The target is a phosphotyrosine protein phosphatase I domain-containing protein from the Asgard group.

Target sequence: MRRVLFLCTGNSARSQMAEALLKHLGGTEYEVRSAGTKPQTHVNPFAIEVLKERGVPTEGLYPKLVNDFVNQEFDLVVTVCDSARQVCPHFPNAKQMEHWSLEDPAAFEGAYDEILFTFRETLEDIEGKIRNRILN

Starting binder sequence: GEEELRERLREEMREEVRERLREYFERQREEGKPPEQEDTFELLEEINREYPELDWDDVEEVMMEVLRELR

In silico complex, binder last:
């Protein structure tokens, strides 16, 4: 079983979509968590919507504080936003670390359909990274 | 019975939330401003505090229903 942690600032969009998608695609071979340095109170509703569109389970997703994980061992820690690299504490116990520079779909301003399109594109980018860098 | 009354009250609260969210998004459209995601989030948190009998999933669902109606 591989333990994977996705890190973001808010832990409401990118890192949540990554957690949910790897749980779904990787199955019982993976223990997947996500956290943030300044977690939001709830998962972004557009993140939930696009995960549901893809048939990815969303039950139990919630924003978590990175401090709850700093003393745990992970096989892989992935930072998914540029600001998380700057403000997140270093994880000295991680066996491997990666950085995925993903655009923040939660920062996009536009009509409802444009927001959903942006979240769908982000989810597709995450899927590609998961398949090429984790599930390979 | 009491269960039936609770369900009716919950539906009434959902309808109040729906009307409030519809007014919010219609106002934004009339003002020519696309909704900012952060401001929408703050509104959902305010609604969730005002209607503690509705959980976050209820409030979120109602918002998505309104957005589908208005597109």
């Amino acid at each position: 079983m591989r333990r994977v942690l996705f890190l973001c600032t808010g832990n409401s969009a990118r890192s949540q979509m990554a957690e949910a998608l790897l749980k779904h695609l990787g199955g019982t071979e993976y223990e997947v968590r996500s956290a943030g340095t300044k977690p939001q109170t709830h998962v972004n509703p557009f993140a939930i919507e696009v995960l549901k569109e893809r048939g990815v389970p969303t039950e139990g997703l919630y924003p978590k504080l990175v401090n709850d994980f700093v003393n745990q061992e992970f096989d892989l820690v992935v930072t998914v936003c540029d600001s998380a690299r700057q403000v997140c504490p270093h994880f000295p116990n991680a066996k491997q670390m990666e950085h995925w520079s993903l655009e923040d779909p939660a920062a996009f301003e536009g009509a409802y359909d444009e927001i959903l399109f942006t979240f769908r594109e982000t989810l597709e980018d995450i899927e590609g990274k998961i398949r090429n860098r984790i599930l390979n | 019975g009491e269960e039936e009354l609770r369900e009716r009250l919950r539906e009434e609260m959902r309808e109040e939330v729906r009307e409030r969210l519809r007014e919010y998004f219609e106002r934004q459209r009339e003002e020519g401003k696309p909704p900012e995601q952060e401001d929408t989030f703050e509104l959902l948190e305010e609604i969730n505090r005002e209607y503690p009998e509705l959980d976050w999933d209820d409030v979120e669902e109602v918002m998505m229903e309104v957005l589908r109606e208005l597109r």

All structures and binding effects described here are computed predictions, and none has been measured.

## Mutant 1

What happens if the starting binder takes Gln37Leu/Glu45Ala/Met63Leu/Arg71Trp, spread over helices 2 and 3 and the tail? The set is predicted to destabilize the complex. Neither the start nor the mutant docks in a reliable position, so contacts cannot say why.

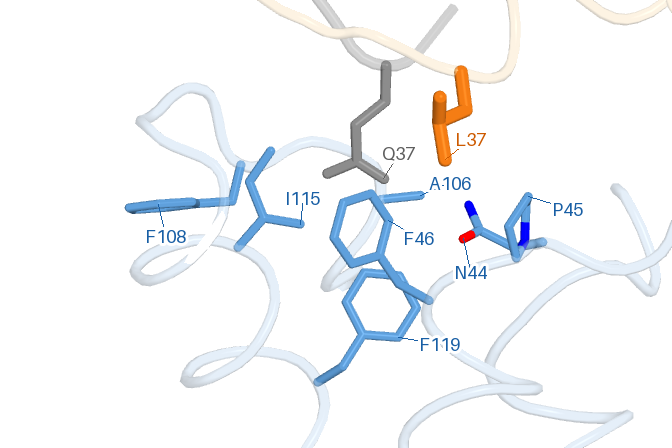
Gln37Leu near target Asn44, Phe46 and Ile115, with the old side chain gray, the new one orange and target residues blue. Each close-up shows one of several predicted models, with close polar atoms joined by dashes; the text follows the consensus of the predictions, so the two can differ.

## Mutant 2

What does Glu45Ser do alone? Trading this helix 2 acid for a short hydroxyl is predicted to destabilize the complex. The binder's placement remains uncertain, leaving no contacts to interpret.

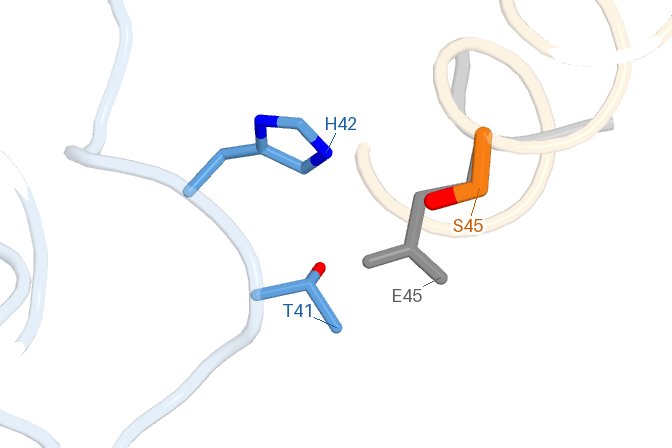
Glu45Ser with target Thr41 and His42.

## Mutant 3

And Glu45Pro? Destabilization is predicted again, still without a dependable binding mode. Proline can disrupt a helix, but since serine also fares worse, losing the glutamate may itself matter.

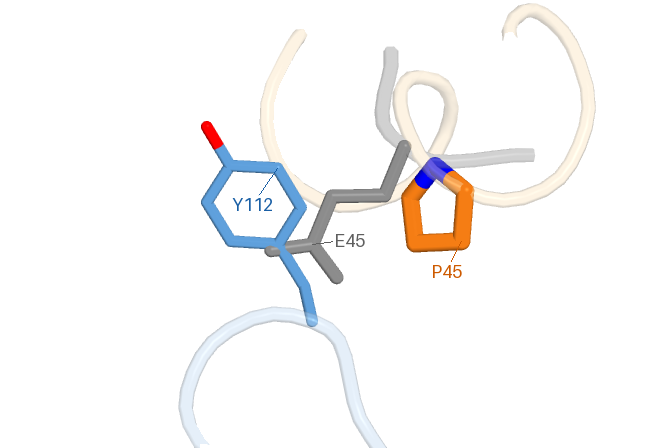
Glu45Pro with target Tyr112, the old binder laid onto the new pose.

## Mutant 4

How does Gln37Phe fare in helix 2? It is predicted to destabilize the complex. An aromatic ring cannot replace an amide's hydrogen bonds, though without trustworthy docking that explanation is a guess.

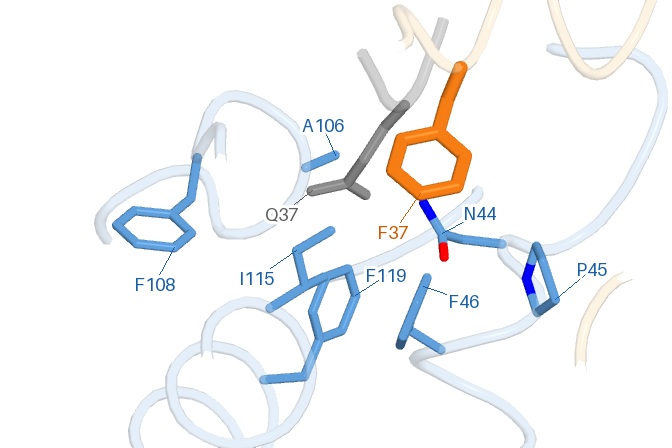
Gln37Phe with target Asn44, Phe46, Ala106 and Ile115.

## Mutant 5

Does Arg71His matter at the binder's C-terminus? Predicted stability is essentially unchanged. The mutant does settle into a defined position, with His71 against target Tyr112, but this brings no clear advantage, and the start remains the best design so far.

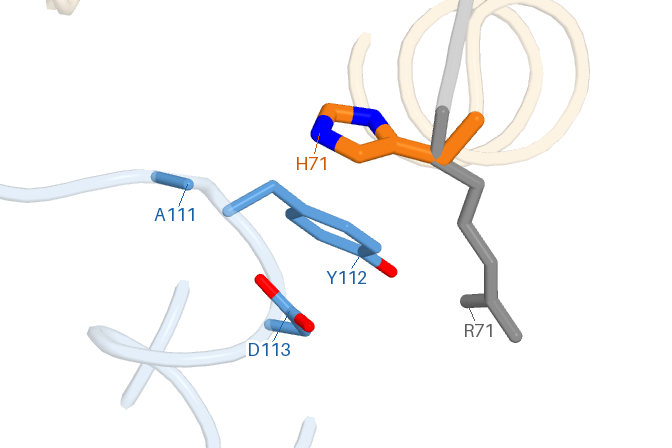
Arg71His with target Ala111, Tyr112 and Asp113.

## Mutant 6

What about Glu36Lys, in the loop before helix 2? This mutation is predicted to stabilize the complex greatly. The binder now docks convincingly, with Lys36 resting on target Glu109. Reversing the charge plausibly turns repulsion between two acids into attraction, although no salt bridge appears. This becomes the best design so far.

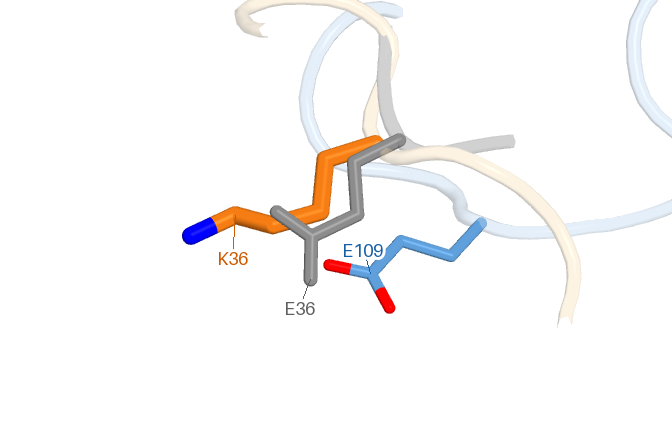
Glu36Lys with target Glu109.

## Mutant 7

With Lys36 in place, what does Trp56Phe do in helix 3? The complex is predicted to be destabilized. Both rings lie against target His42, and binder Met64 even gains contact with target Glu49, so the contacts offer little explanation. Tryptophan's broader ring may cover this surface better.

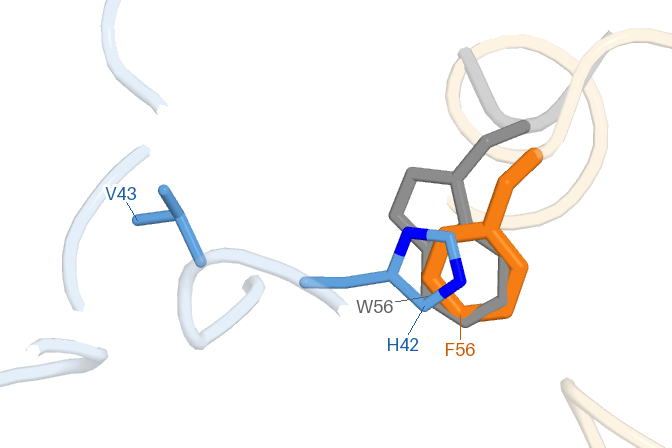
Trp56Phe with target His42 and Val43.

## Mutant 8

How does helix 3 respond to Met64Tyr? Strong destabilization is predicted. Binder Met64 lies against target Pro45 and Phe46, whereas the tyrosine mutant has no reliable placement. A large, rigid ring probably cannot fit where the flexible methionine does.

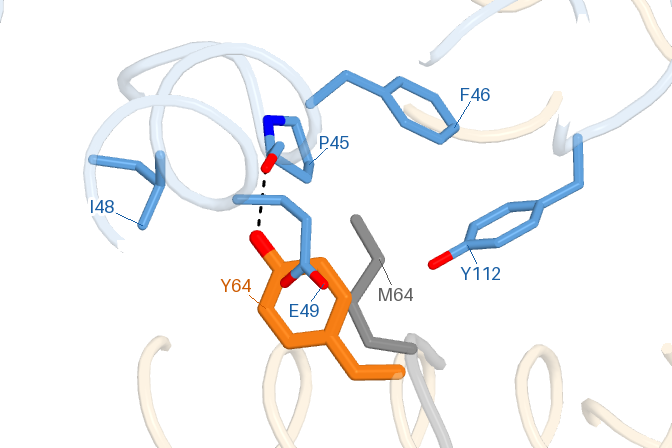
Met64Tyr with target Pro45, Phe46, Glu49 and Tyr112.

## Mutant 9

What follows from Leu44Met/Glu60Lys/Leu67Ile/Arg68Asn? Together they are predicted to destabilize the complex severely. Beforehand, binder Leu44 grazes target Pro45, binder Glu60 rests on that proline, and binder Leu67 meets target Phe46 and Tyr112. Binder Arg68 also touches Tyr112 and forms a salt bridge with target Glu49. Afterward, docking is uncertain. Short, neutral asparagine cannot make that bridge, but any of the four could contribute.

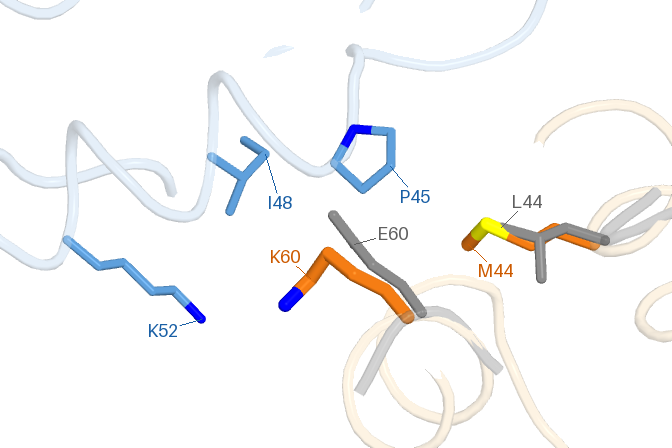
Glu60Lys and Leu44Met with target Pro45, Ile48 and Lys52.

## Mutant 10

Where does Pro34Leu/Gln37His/Glu45Ser/Met63Trp lead? It leads to a large predicted destabilization, and the defined binding mode disappears. In the best design so far, binder Gln37 hydrogen-bonds to target Asn44 and the backbone of Pro105, Ala106 and Phe108, while nestling against Phe46, Ala106 and Ile115. Histidine may be unable to reproduce that network. However, binder Pro34, Glu45 and Met63 also have partners to lose: target Gly110, Thr41 and Pro45, respectively.

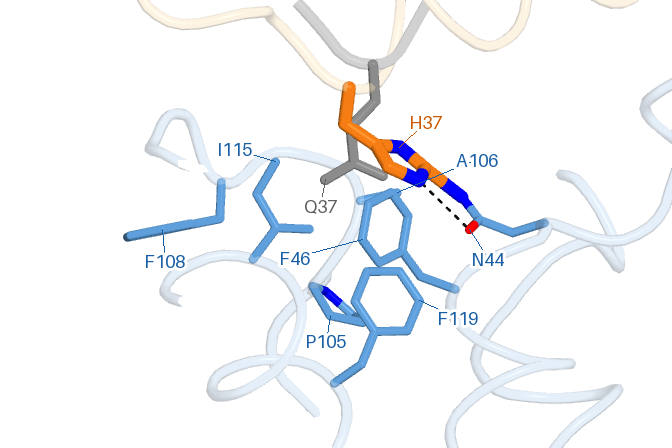
Gln37His with target Asn44, Phe46, Pro105, Ala106 and Phe108.

## Mutant 11

What does Pro35Ile do to the binder's loop? It is predicted to stabilize the complex greatly. Pro35 has no lasting target contact, but Ile35 packs against target Tyr112 and Ile115 and makes a backbone-to-backbone hydrogen bond with Gly110. The gain probably reflects both a hydrophobic side chain and a backbone NH, which proline lacks.

Nearby, binder Gln37 reaches target Phe119 and binder Phe41 meets target His42, while binder Met64 exchanges target Pro45 for Glu49. Ile35 joins Lys36 in the best design so far.

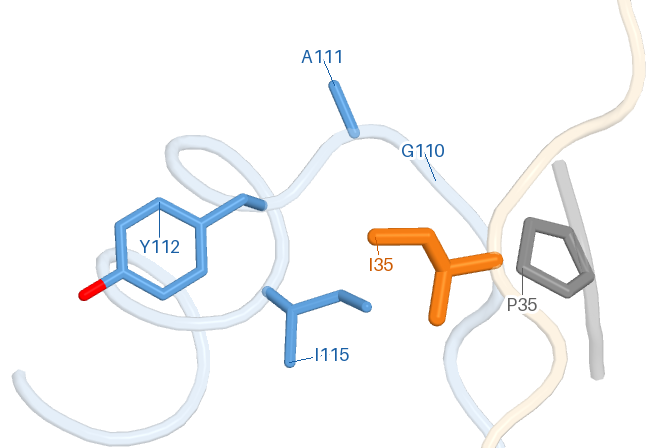
Pro35Ile with target Gly110, Tyr112 and Ile115.

## Mutant 12

How does Pro34Leu/Phe41Thr/Met64Ala/Arg68Phe compare? The combination is predicted to destabilize the complex. Binder Leu34 keeps target Gly110 but loses Glu109, and binder Thr41 gives up target His42. Binder Ala64 only brushes target Glu49 and Tyr112 and leaves Phe46, while binder Phe68 cannot form the Glu49 salt bridge. Binder Glu60 also ends up near that like-charged target glutamate. Thinner packing and poorer charge pairing probably outweigh the few contacts gained elsewhere.

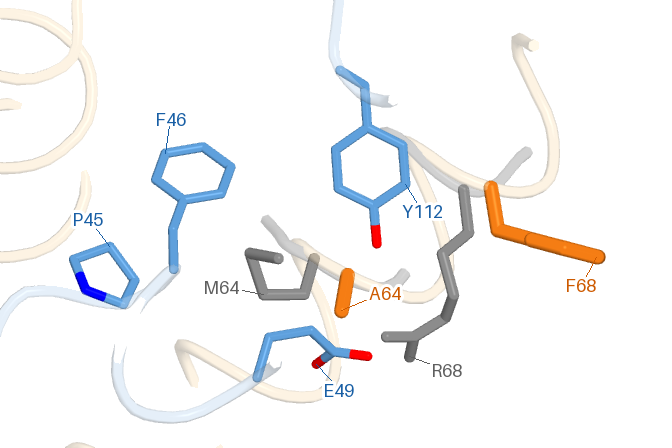
Met64Ala and Arg68Phe with target Phe46, Glu49 and Tyr112.

## Mutant 13

What comes of Ile35Asp/Gln37Glu/Glu60Met/Met63Gln? The predicted result is a sharply destabilized complex, with no dependable docking. Binder Asp35 brings charge where isoleucine met target Tyr112 and Ile115, and binder Glu37 lacks the amide that can donate hydrogen bonds to target backbone carbonyls. Both are plausible causes, but binder residues 60 and 63, previously on target Pro45, change too.

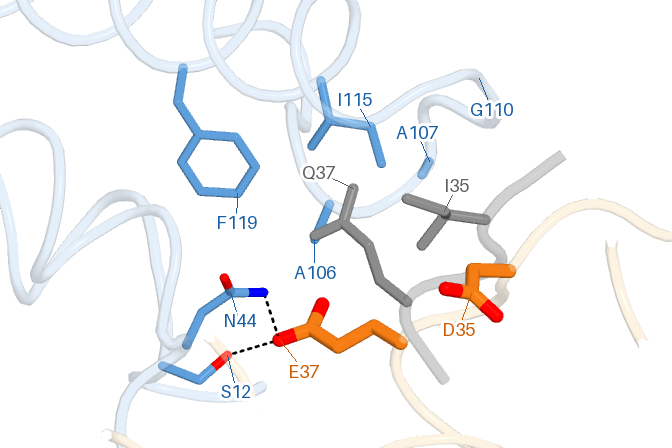
Gln37Glu and Ile35Asp with target Asn44, Ala106, Gly110 and Ile115.

## Mutant 14

And Ile35Thr/Lys36Arg/Glu60Leu/Glu61Asn? This set is predicted to destabilize the complex strongly, which the contacts explain poorly. Binder Thr35 and Leu60 keep their predecessors' partners, binder Arg36 adds a salt bridge to target Glu109, and binder Asn61 gains a hydrogen bond to target Lys52. The cost may lie in threonine's polarity or in losses elsewhere: binder Met64 and Arg68 leave target Tyr112, and binder Glu45 loses its hydrogen bond to target Thr41.

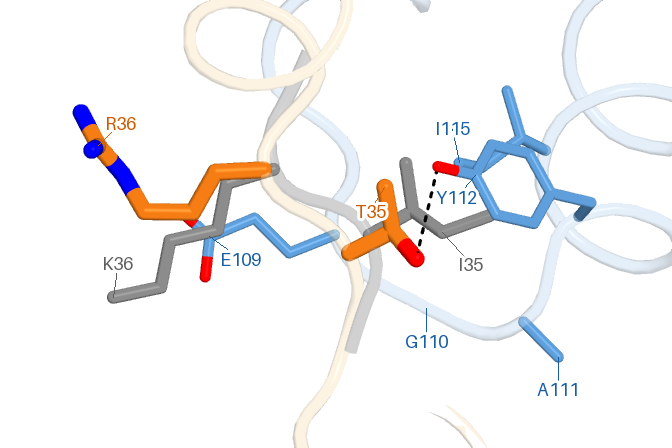
Ile35Thr and Lys36Arg with target Glu109, Gly110, Tyr112 and Ile115.

## Mutant 15

What is the effect of Glu15Ala/Glu42Leu/Glu60Gly/Met64Ile? These mutations are predicted to stabilize the complex. Binder positions 15, in helix 1, and 42, in helix 2, make no steady target contact before or after. Binder Gly60 only grazes target Pro45, and binder Ile64 keeps target Phe46 and Glu49 but leaves Tyr112.

Meanwhile, binder Trp56 gains target Pro45 and a hydrogen bond to the Val43 backbone, and binder Met63 reaches target Phe46. Removing the side chain at 60 may let helix 3 settle more closely, though no mutation is isolated. All four enter the best design so far.

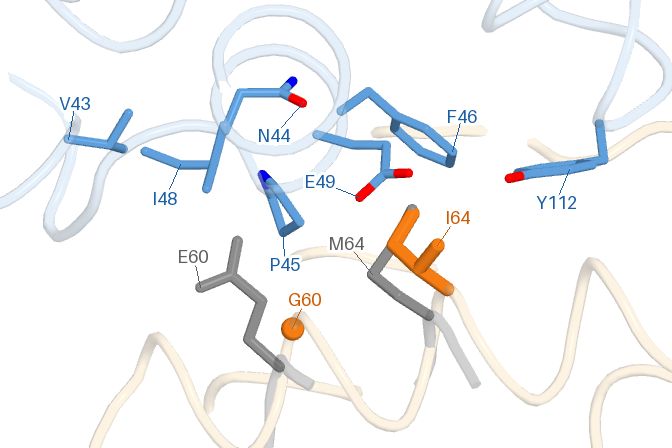
Met64Ile and Glu60Gly with target Pro45, Phe46 and Glu49.

## Mutant 16

What does Glu45Leu/Gly60Ser/Ile64Leu/Arg68Phe bring? Destabilization of the complex is predicted. Binder Ser60 and Leu64 both pack against target Pro45, but binder Leu45 cannot hydrogen-bond to target Thr41. Binder Phe68 still touches target Tyr112, yet loses arginine's hydrogen bond to it and the salt bridge to Glu49. Binder Arg71 also loses its bridge to target Asp113. The added packing apparently fails to repay these polar losses.

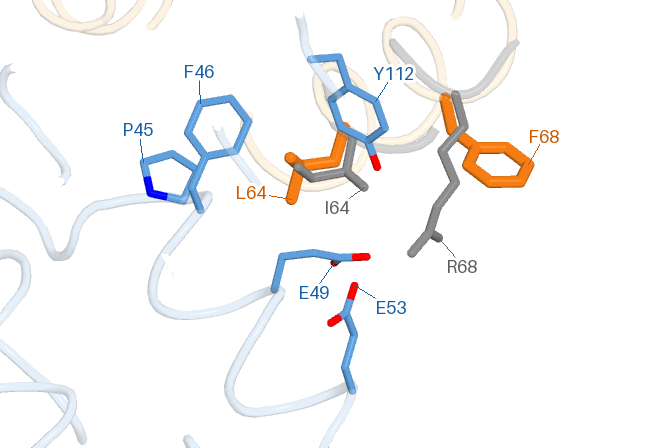
Ile64Leu and Arg68Phe with target Pro45, Phe46, Glu49 and Tyr112.

## Mutant 17

How does Phe41Met fare in helix 2? It is predicted to leave the complex about as stable as before. Binder Met41 retains target His42 and Pro45 and adds Asn44, while binder Glu45 trades its hydrogen bond to target Thr41 for contact with His42. These shifts may cancel, and Phe41 stays.

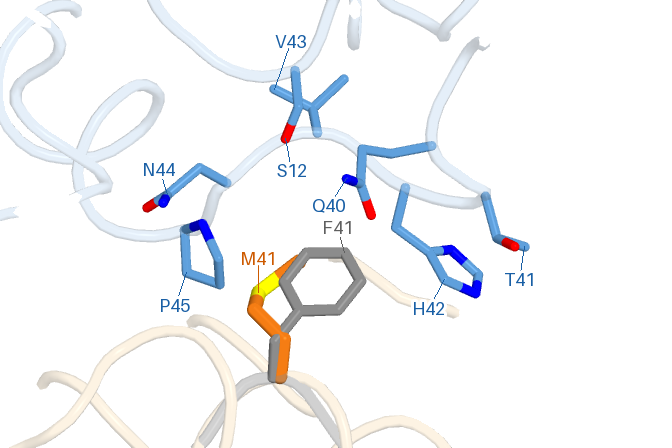
Phe41Met with target His42, Asn44 and Pro45.

## What this target favors

Which design comes out ahead? Mutant 15 does, carrying Glu15Ala/Pro35Ile/Glu36Lys/Glu42Leu/Glu60Gly/Met64Ile relative to the start. It has a confidently modelled interface and is predicted to form a far more stable complex.

Final binder sequence: GEEELRERLREEMRAEVRERLREYFERQREEGKPIKQEDTFLLLEEINREYPELDWDDVGEVMIEVLRELR

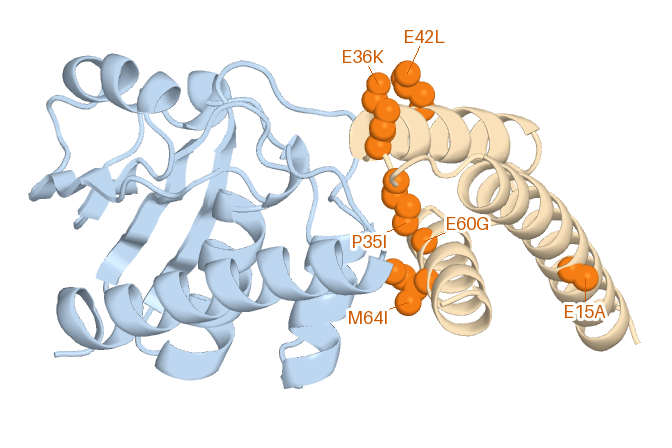
The final complex, with the target pale blue, the binder pale orange and side chains that differ from the start as orange spheres.

The predictions most clearly favor two features of the binder's loop: lysine at 36, beside target Glu109, and isoleucine at 35, offering a hydrophobic side chain to target Tyr112 and Ile115 and a backbone NH to Gly110. Next to them, binder Gln37 supplies an amide for target Asn44 and the backbone of Pro105, Ala106 and Phe108; every mutant replacing it fares worse.

Along the binder's helices, the predictions favor nonpolar cover for target His42, Pro45 and Phe46: tryptophan at 56, phenylalanine or methionine at 41, and medium-sized chains at 63, 64 and 67. Around that patch, binder Arg68, Glu61 and Arg71 pair with target Glu49, Lys52 and Asp113, and binder Glu45 hydrogen-bonds to target Thr41. Glycine at 60 and these salt bridges are supported only in combination with other changes.

On the binder, the predictions argue against proline at 35, glutamate at 36, phenylalanine at 37 or 56, serine or proline at 45 and tyrosine at 64. Less directly, they also disfavor polar side chains at 35 and giving up Arg68.